Scientist: A tryptophan sits among charged and polar residues at this site on our target, a CarD C-terminal domain-containing protein. The binder is an antibody Fv, numbered sequentially along each chain.

The target sequence is: MSAKEAREIINHLKKWQGKLSGKWKVRATANQATIDKGDPFGYAELVKGLSVMQEQITLSATDRKHLNHGIEFLCEELADALGKTHDRVRQIIDKATASQPTVA

The starting design is: VH: EVQLLESGGGLVQPGGSLRLSCAASGFTLSDYLMSWVRQAPGKGLEWVSSIDFEDGITYYADSVKGRFTISRDNSKNTLYLQMNSLRAEDTAVYYCARFASYDEPNYNAMAVWGQGTTVTVSS VL: QAVLTQPASLSASPGASASLTCTLRSGINVGRKIIYWYQQKPGSPPQYLLRYNSDSDKQQGSGVPSRFSGSKDASANAGILLISGLQSEDEADYYCMINHRNAHVFGGGTKLTVL

This is the structural model for those sequences.
Amino acid sequence: MSAKEAREIINHLKKWQGKLSGKWKVRATANQATIDKGDPFGYAELVKGLSVMQEQITLSATDRKHLNHGIEFLCEELADALGKTHDRVRQIIDKATASQPTVA
Amino acid sequence: EVQLLESGGGLVQPGGSLRLSCAASGFTLSDYLMSWVRQAPGKGLEWVSSIDFEDGITYYADSVKGRFTISRDNSKNTLYLQMNSLRAEDTAVYYCARFASYDEPNYNAMAVWGQGTTVTVSS
Amino acid sequence: QAVLTQPASLSASPGASASLTCTLRSGINVGRKIIYWYQQKPGSPPQYLLRYNSDSDKQQGSGVPSRFSGSKDASANAGILLISGLQSEDEADYYCMINHRNAHVFGGGTKLTVL
């Protein structure tokens, strides 16, 4: 992906406010489908949603597997596109997922 | 009907060991996140340990790490807490708790509780 | 220092309302936490009452009357349990709980007395 696309994905990770399903099976099926599609924006939504949930509940094994896979995918794609190390990109992802949207 | 029944409490000297059991009925124990929660006399609730339903990963409060072990036997539908190197501050009523179903839209409320079993650690 | 702080006691009259607070430690944002509430009567195990994350993400426990409700006060960094139309049977200990770093952390509890 281009550096421009990479910055757009990071911005999406910061600003996305959608919710993953609270129903474990529905969430697991949707997240697996997102992984199978390979869309970086879908991965950003998956990572943001599961990172927020991780602060609120103990994630299931399936949720942890999906979160780890999503973080690994974004680290590889963004590091290549931005010319940065995986460690630096991981810090960018962590900061972006910790961002809270502006409350209306 | 969904029930949890704790047993195995008693009087033990400091440094001793006990094994608590929690018999589950009306549901399959391995489908749920399960916890032990204790309450010292006149004190509040303290979470002790949990075991995850999928991969059986365990979590412990800092106060019990290295001394307590949570486990389950799926063939007996029973949760266990092995307590070693017991101290006076471990004196409490110990509750078994089941979280809400993973199919519900809630985020892991401790929805079902047993009656508790009493552990007294005293010389 | 404590992750969750609750007042030790609170008194209110029958028919009145009680507002029970659960304050999170500085550095833990109430906006990012689901607040769970439990009731415990003497000699009995705790009972789940409700959880609150937002007005669009909340749940009443099974059989829990609607006069029990949850909210958050962002300026105080606190979860709130509101009990309206107090009845003598509401005299109990009330605990808040959050999930924090894969631990389930309880507050110290509030003893509610209904005079």

Colleague: Every structure and effect on binding here is computed, not measured. Initially, the heavy-chain H2 loop meets that tryptophan, Trp24, and target Ser60 to Thr62. H3 reaches target Trp24 and Ile57, while the light-chain loops cover target Glu55 to Thr58.

Scientist: In heavy-chain F53V/Y107W, the original phenylalanine rests on target Ser60 and the tyrosine on target Ile57. Is predicted binding preserved?

Colleague: No, it's greatly reduced. The mutant has no reliable modelled placement, so there are no new contacts to interpret, and neither substitution can be blamed alone.

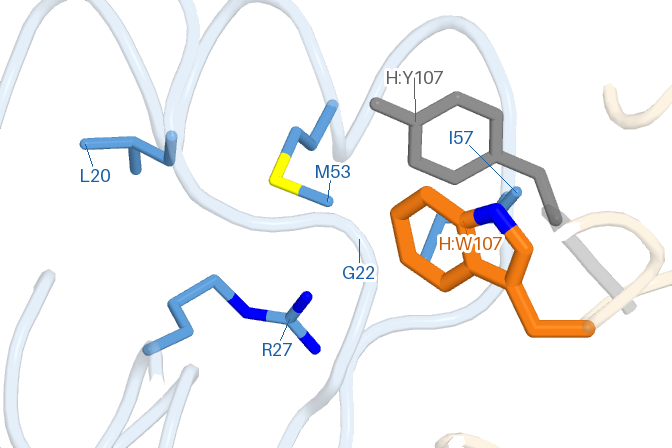
Heavy-chain Y107W near target Gly22, Arg27 and Ile57, with the old side chain gray, the new one orange and target residues blue. The close-ups each come from a single predicted structure, whose polar contacts are dashed; only those that persist from model to model count as bonds in the text.

Scientist: Heavy-chain F53E changes that Ser60 contact, while light-chain N102D alters a residue grazing target Thr58. Where does this mutant stand against the running best?

Colleague: Far behind in predicted binding, with no dependable bound structure. Both substitutions add negative charge, which may be costly in the already acidic H2 loop, but their effects aren't separated.

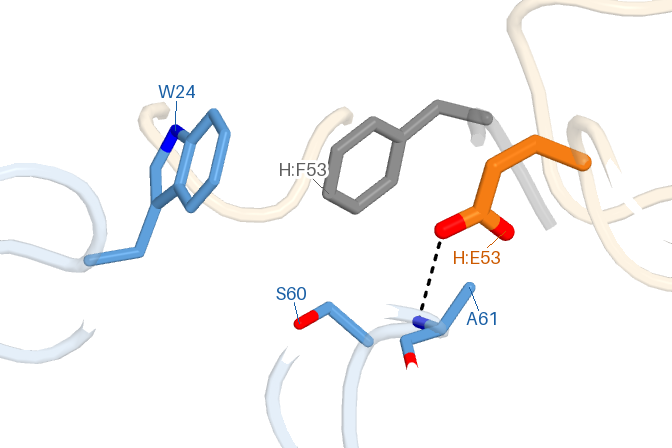
Heavy-chain F53E beside target Trp24, Ser60 and Ala61.

Scientist: Heavy-chain F53L/Y107R replaces the rings touching target Ser60 and Ile57. What does it do to the strength of the complex?

Colleague: It's predicted to weaken it severely, and the docking is again uncertain. Leucine may be an inadequate stand-in for the phenyl ring, or arginine may suit the nonpolar Ile57 poorly.

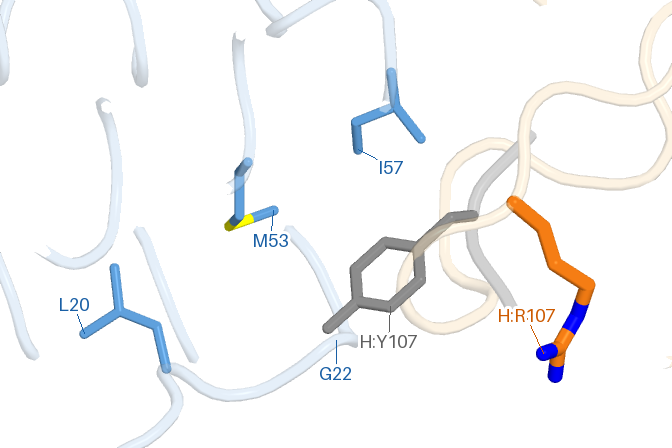
Heavy-chain Y107R near target Leu20, Met53 and Ile57.

Scientist: Heavy-chain Glu54 touches target Trp24 and Ala61, and hydrogen-bonds to Ser60, Thr62 and the backbone of Ala61 and Thr62. Does E54I strengthen or weaken the complex?

Colleague: It weakens it sharply in the prediction, leaving no trustworthy arrangement. Isoleucine's side chain cannot accept hydrogen bonds, whereas a carboxylate suits the hydroxyls and exposed backbone amides where this target helix begins. That probably explains the loss.

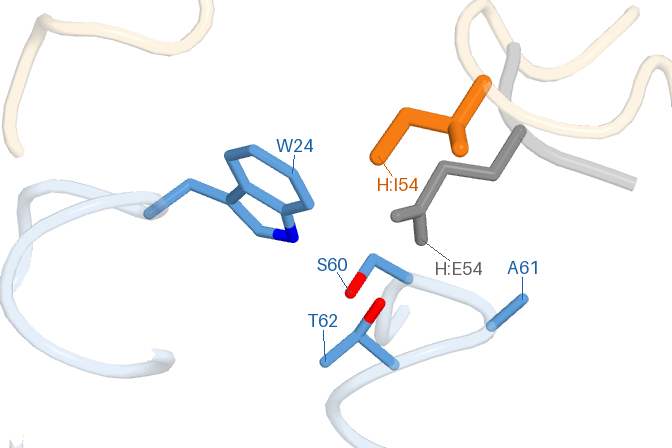
Heavy-chain E54I among target Trp24, Ser60, Ala61 and Thr62.

Scientist: Light-chain Asn53 only brushes target Gln56. True or false: the N53Y mutant binds less tightly than the running best.

Colleague: False; predicted binding is roughly equal. Tyrosine lies against Gln56 and hydrogen-bonds to it, but the backbone bond between heavy-chain Tyr102 and target Trp24 disappears. The changes may cancel, and the starting design stays.

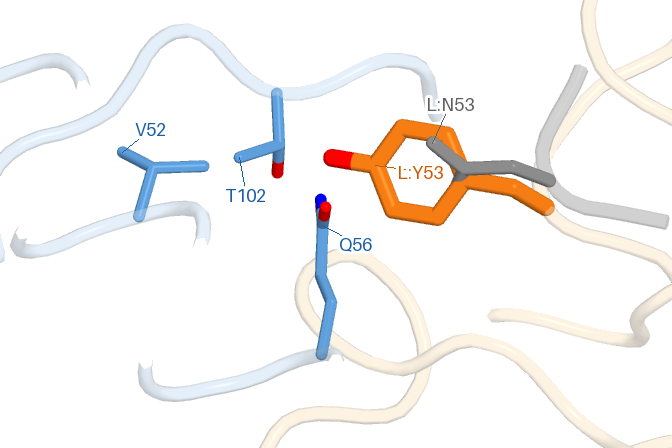
Light-chain N53Y near target Val52 and Gln56.

Scientist: Heavy-chain Y107W comes with light-chain K33R. The tyrosine touches target Ile57, and the lysine hydrogen-bonds to the backbone of target Glu55. Is this an improvement?

Colleague: No, a predicted regression. Tryptophan reaches target Ile57 and Thr58, and arginine trades the backbone bond for a salt bridge with Glu55. Further contacts appear elsewhere, so the contacts don't readily explain the decline.

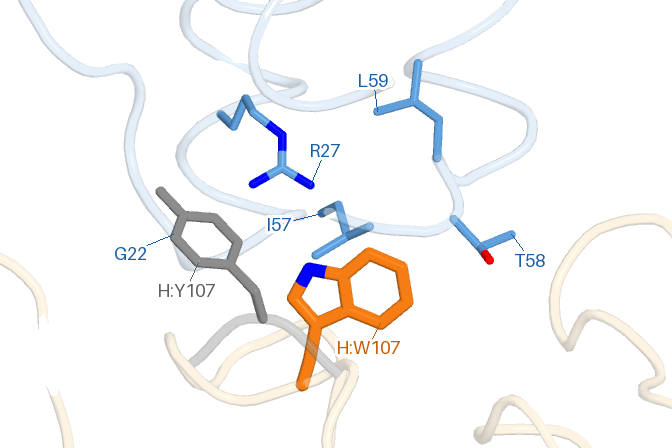
Heavy-chain Y107W near target Ile57 and Thr58, with the old binder overlaid on the new pose.

Scientist: Consider heavy-chain F53T/Y102T. Phe53 meets target Ser60, while Tyr102 touches target Trp24 and Lys25 and bonds backbone to backbone with Trp24. Is binding preserved?

Colleague: No, it's predicted to fall steeply. Heavy-chain Thr102 still touches and hydrogen-bonds to Trp24, but Thr53 makes no lasting contact, and neighbouring Glu54 loses its bond to target Ser60. The phenyl ring may help position that glutamate, though either substitution could contribute.

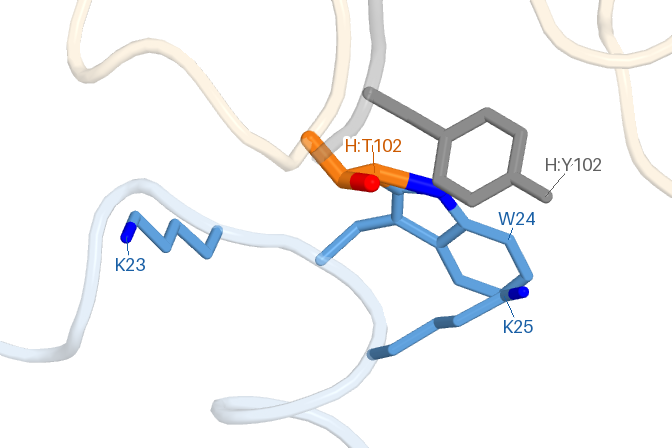
Heavy-chain Y102T beside target Lys23, Trp24 and Lys25.

Scientist: Light-chain Ile34 leans against target Gln56. Where does I34Q stand relative to the running best?

Colleague: Behind it in predicted binding. Glutamine still touches Gln56, so no lost contact explains this. Perhaps the branched, nonpolar isoleucine offers a firmer surface than a flexible amide.

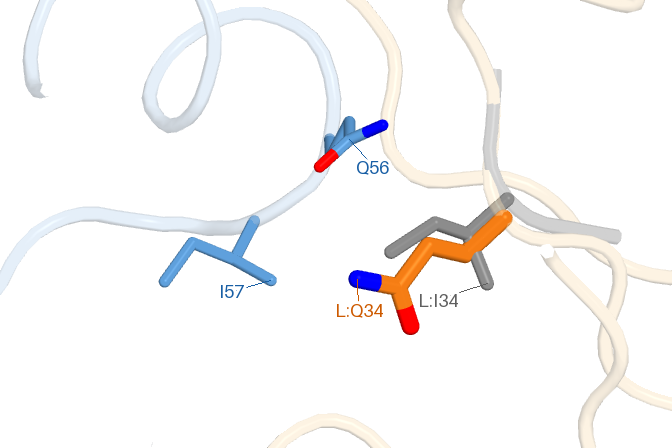
Light-chain I34Q beside target Gln56 and Ile57.

Scientist: In heavy-chain Y107Q/N108I, both original residues touch target Ile57, and the asparagine hydrogen-bonds to target Thr58's backbone. What happens to the strength of the complex?

Colleague: Nothing notable in the prediction, so neither substitution is kept. Heavy-chain Gln107 just skims target Gly22, and Ile108 finds no consistent partner. The original contacts seem dispensable, at least in this combination.

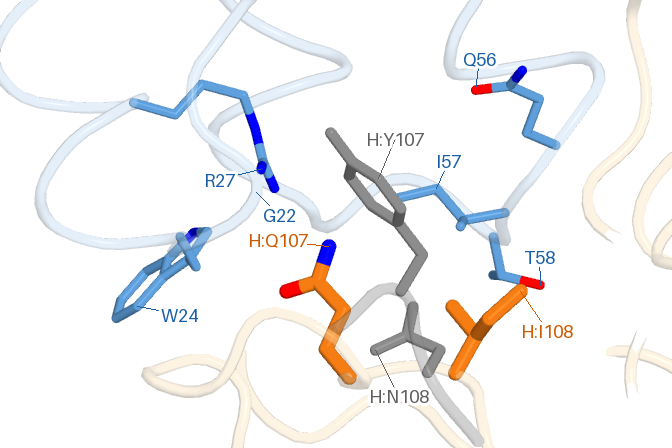
Heavy-chain Y107Q/N108I near target Gly22, Ile57 and Thr58, with the old binder overlaid on the new pose.

Scientist: Heavy-chain E54F replaces the glutamate bonded to target Ser60, Ala61 and Thr62. Does it strengthen or weaken the complex?

Colleague: It greatly weakens the modelled complex, and no convincing placement emerges. A ring could in principle lie against target Trp24, but it apparently cannot make up for the carboxylate's hydrogen bonds.

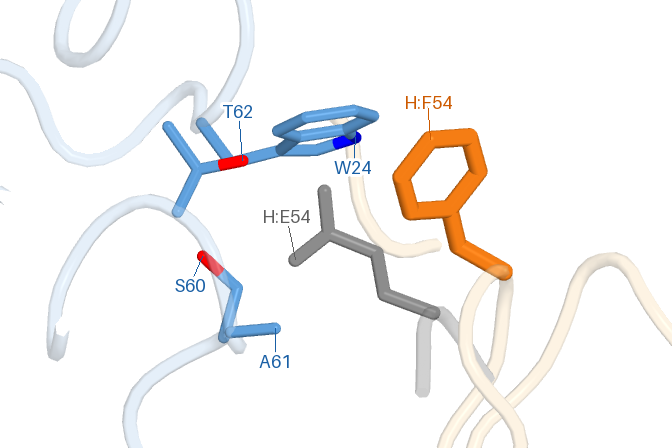
Heavy-chain E54F among target Trp24, Ser60, Ala61 and Thr62.

Scientist: Light-chain Asp57 has marginal contact with target Lys19. True or false: the D57L mutant binds less tightly than the running best.

Colleague: True, it's predicted to bind less tightly. Leucine settles against Lys19 but cannot complement its positive charge. That attraction is probably worth more than the added nonpolar contact.

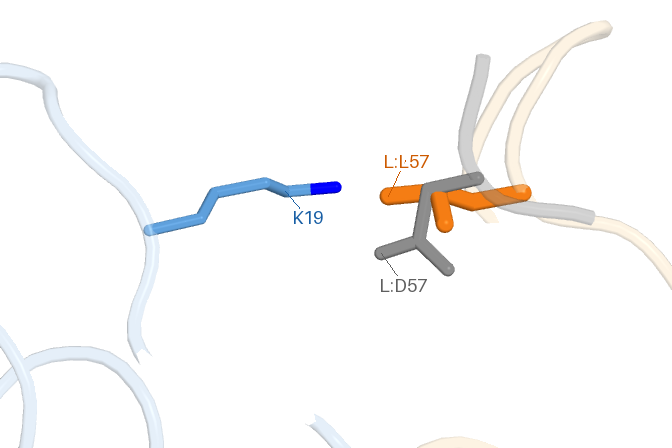
Light-chain D57L beside target Lys19.

Scientist: Heavy-chain Pro105 lightly brushes target Gly22. Does P105E represent an improvement in binding?

Colleague: Yes, a predicted improvement, and it becomes the running best. Glutamate forms a salt bridge with target Lys19 and lies along Gly22 and Lys23. An acid plausibly suits this lysine-bearing target loop, and removing proline may also free the H3 backbone.

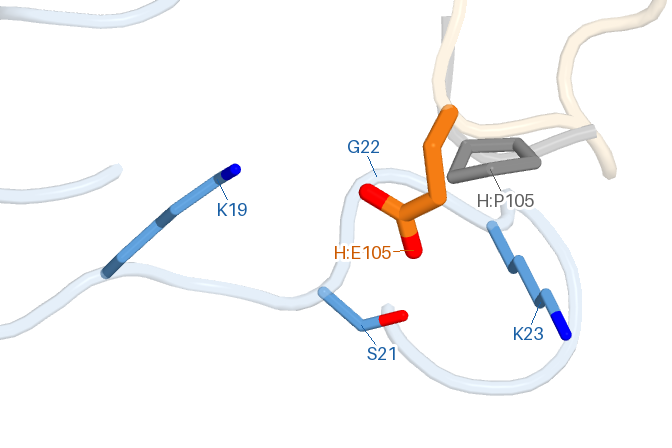
Heavy-chain P105E near target Lys19, Gly22 and Lys23.

Scientist: On that background, heavy-chain Glu54 still bonds to target Ser60, Ala61 and Thr62. Is binding preserved with E54Y?

Colleague: No, predicted binding is much reduced. Tyrosine retains only the contact with target Trp24, and heavy-chain Asp55 loses a salt bridge to target Arg64. Even a hydroxyl-bearing ring seems unable to reproduce the carboxylate's network.

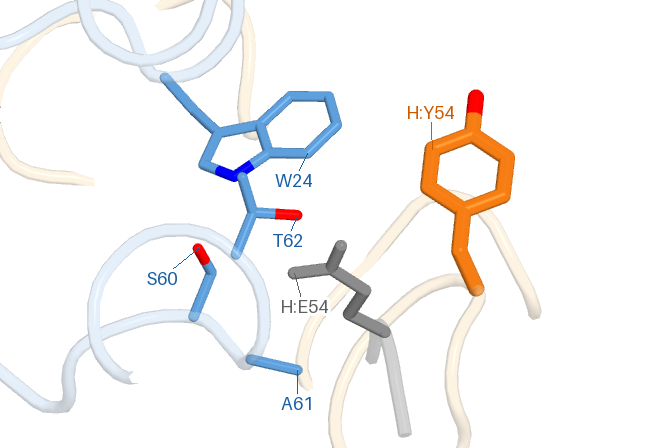
Heavy-chain E54Y among target Trp24, Ser60, Ala61 and Thr62.

Scientist: In heavy-chain L33W/Y102P, the leucine scarcely reaches target Thr58, while the tyrosine touches target Trp24 and shares a backbone hydrogen bond with it. Where does this mutant stand?

Colleague: Ahead of the running best in predicted binding, so both substitutions carry forward. Heavy-chain Trp33 and light-chain Asn102 now rest on Thr58, although heavy-chain Asn108 loses its bond there. Proline keeps both Trp24 interactions, suggesting the tyrosine ring is unnecessary. Tryptophan may fill space while proline stiffens H3, but the credit can't be divided.

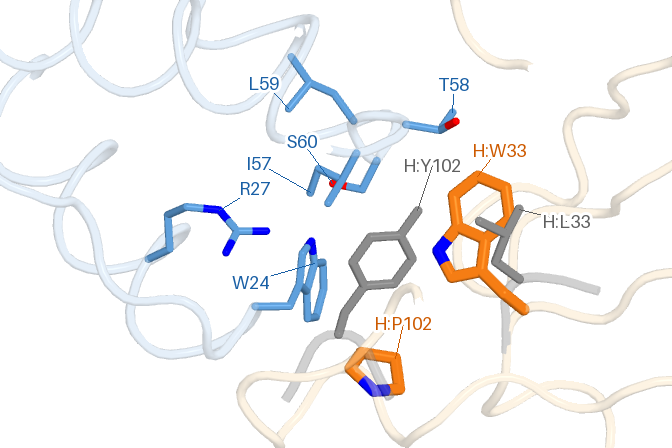
Heavy-chain L33W/Y102P near target Trp24, Thr58 and Ser60.

Scientist: Light-chain Tyr36 grazes target Gln56 and Ile57; light-chain Asn99 touches both and hydrogen-bonds to target Thr58. What does Y36L/N99M do to the complex's strength?

Colleague: Nothing notable is predicted, and the running best stands. Leucine makes no stable contact, while methionine spreads across target Glu55, Gln56 and Ile57. That may offset losing the hydrogen bond and light-chain Asn102's contact with Thr58.

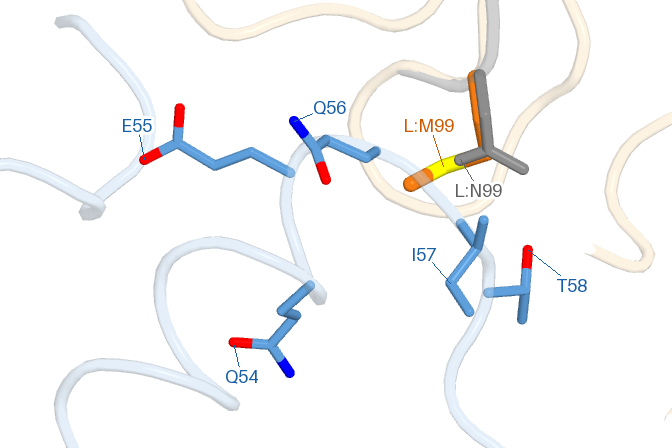
Light-chain N99M along target Glu55, Gln56, Ile57 and Thr58.

Scientist: Heavy-chain Ile57 is just within reach of target Arg64. Does I57K strengthen or weaken the complex?

Colleague: It strengthens it in the prediction, and is kept. Lysine lies against Arg64, heavy-chain Trp33 and Asp52 gain contact with target Ser60, and Asp52 hydrogen-bonds to target Ala61's backbone. Since lysine and arginine are both positive, the benefit may be indirect, with lysine steadying the acidic H2 loop.

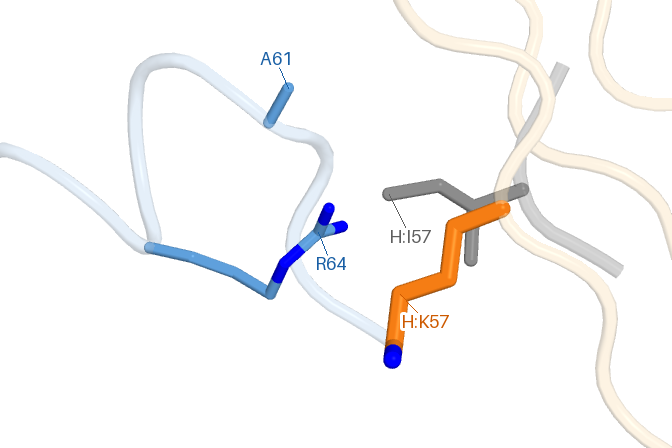
Heavy-chain I57K near target Ala61 and Arg64.

Scientist: Heavy-chain Phe53 now touches target Trp24 and Ser60, and heavy-chain Glu104 skims target Gly22. True or false: F53T/E104T binds less tightly than the running best.

Colleague: True, far less tightly by prediction. Heavy-chain Thr104 only brushes target Gly22 and Lys23, and Thr53 has no persistent contact. Heavy-chain Trp33 and Asp52 lose touch with target Ser60, and heavy-chain Glu54 loses a hydrogen bond to Trp24. This again suggests that Phe53 supports its neighbours, though it is never changed alone.

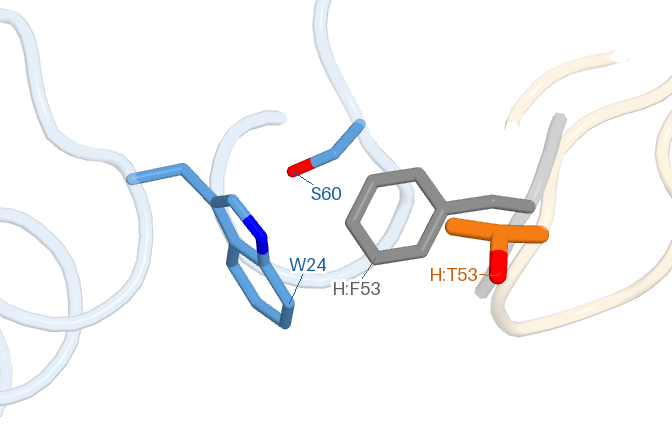
Heavy-chain F53T beside target Trp24 and Ser60.

Scientist: Which design is best overall?

Colleague: The one carrying heavy-chain L33W/I57K/Y102P/P105E, with the light-chain sequence unchanged. It is predicted to bind far better than the start, with a confidently modelled interface.

Its sequence is: VH: EVQLLESGGGLVQPGGSLRLSCAASGFTLSDYWMSWVRQAPGKGLEWVSSIDFEDGKTYYADSVKGRFTISRDNSKNTLYLQMNSLRAEDTAVYYCARFASPDEENYNAMAVWGQGTTVTVSS VL: QAVLTQPASLSASPGASASLTCTLRSGINVGRKIIYWYQQKPGSPPQYLLRYNSDSDKQQGSGVPSRFSGSKDASANAGILLISGLQSEDEADYYCMINHRNAHVFGGGTKLTVL

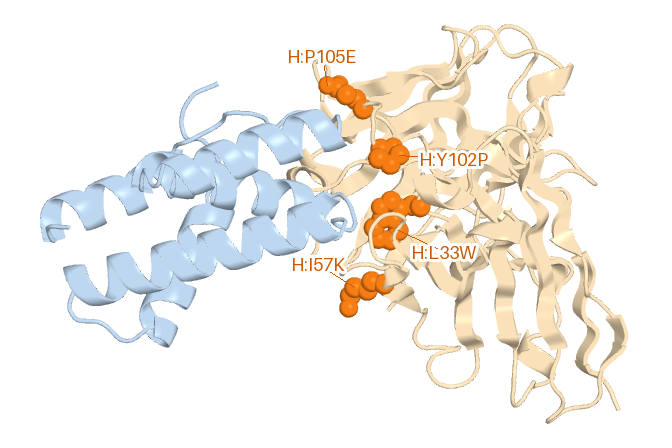
The whole final complex, with the target pale blue, the binder pale orange and the side chains that differ from the start as orange spheres.

Scientist: What does this target want from a binder?

Colleague: Above all, the predictions favor glutamate at heavy-chain 54, bonding to target Ser60 through Thr62, with Phe53 beside it against target Trp24. Around these, they favor heavy-chain Trp33 over target Thr58 and Ser60, together with heavy-chain Pro102 holding Trp24's backbone. Target Arg64 takes salt bridges from heavy-chain Asp52 and Asp55, with heavy-chain Lys57 alongside.

They also favor acids near target Lys19, at heavy-chain 105 and light-chain 57. In the final model, light-chain Asp57 holds that salt bridge, while heavy-chain Glu105 rests on target Gly22. Against target Gln56, light-chain 34 does better with nonpolar isoleucine than glutamine.

The predictions argue against hydrophobic or aromatic replacements for heavy-chain Glu54, against trading light-chain Asp57's charge for leucine and, less certainly, against losing the heavy-chain Phe53 ring. Extra contact along target Glu55 to Thr58 is not, by itself, enough to improve predicted binding.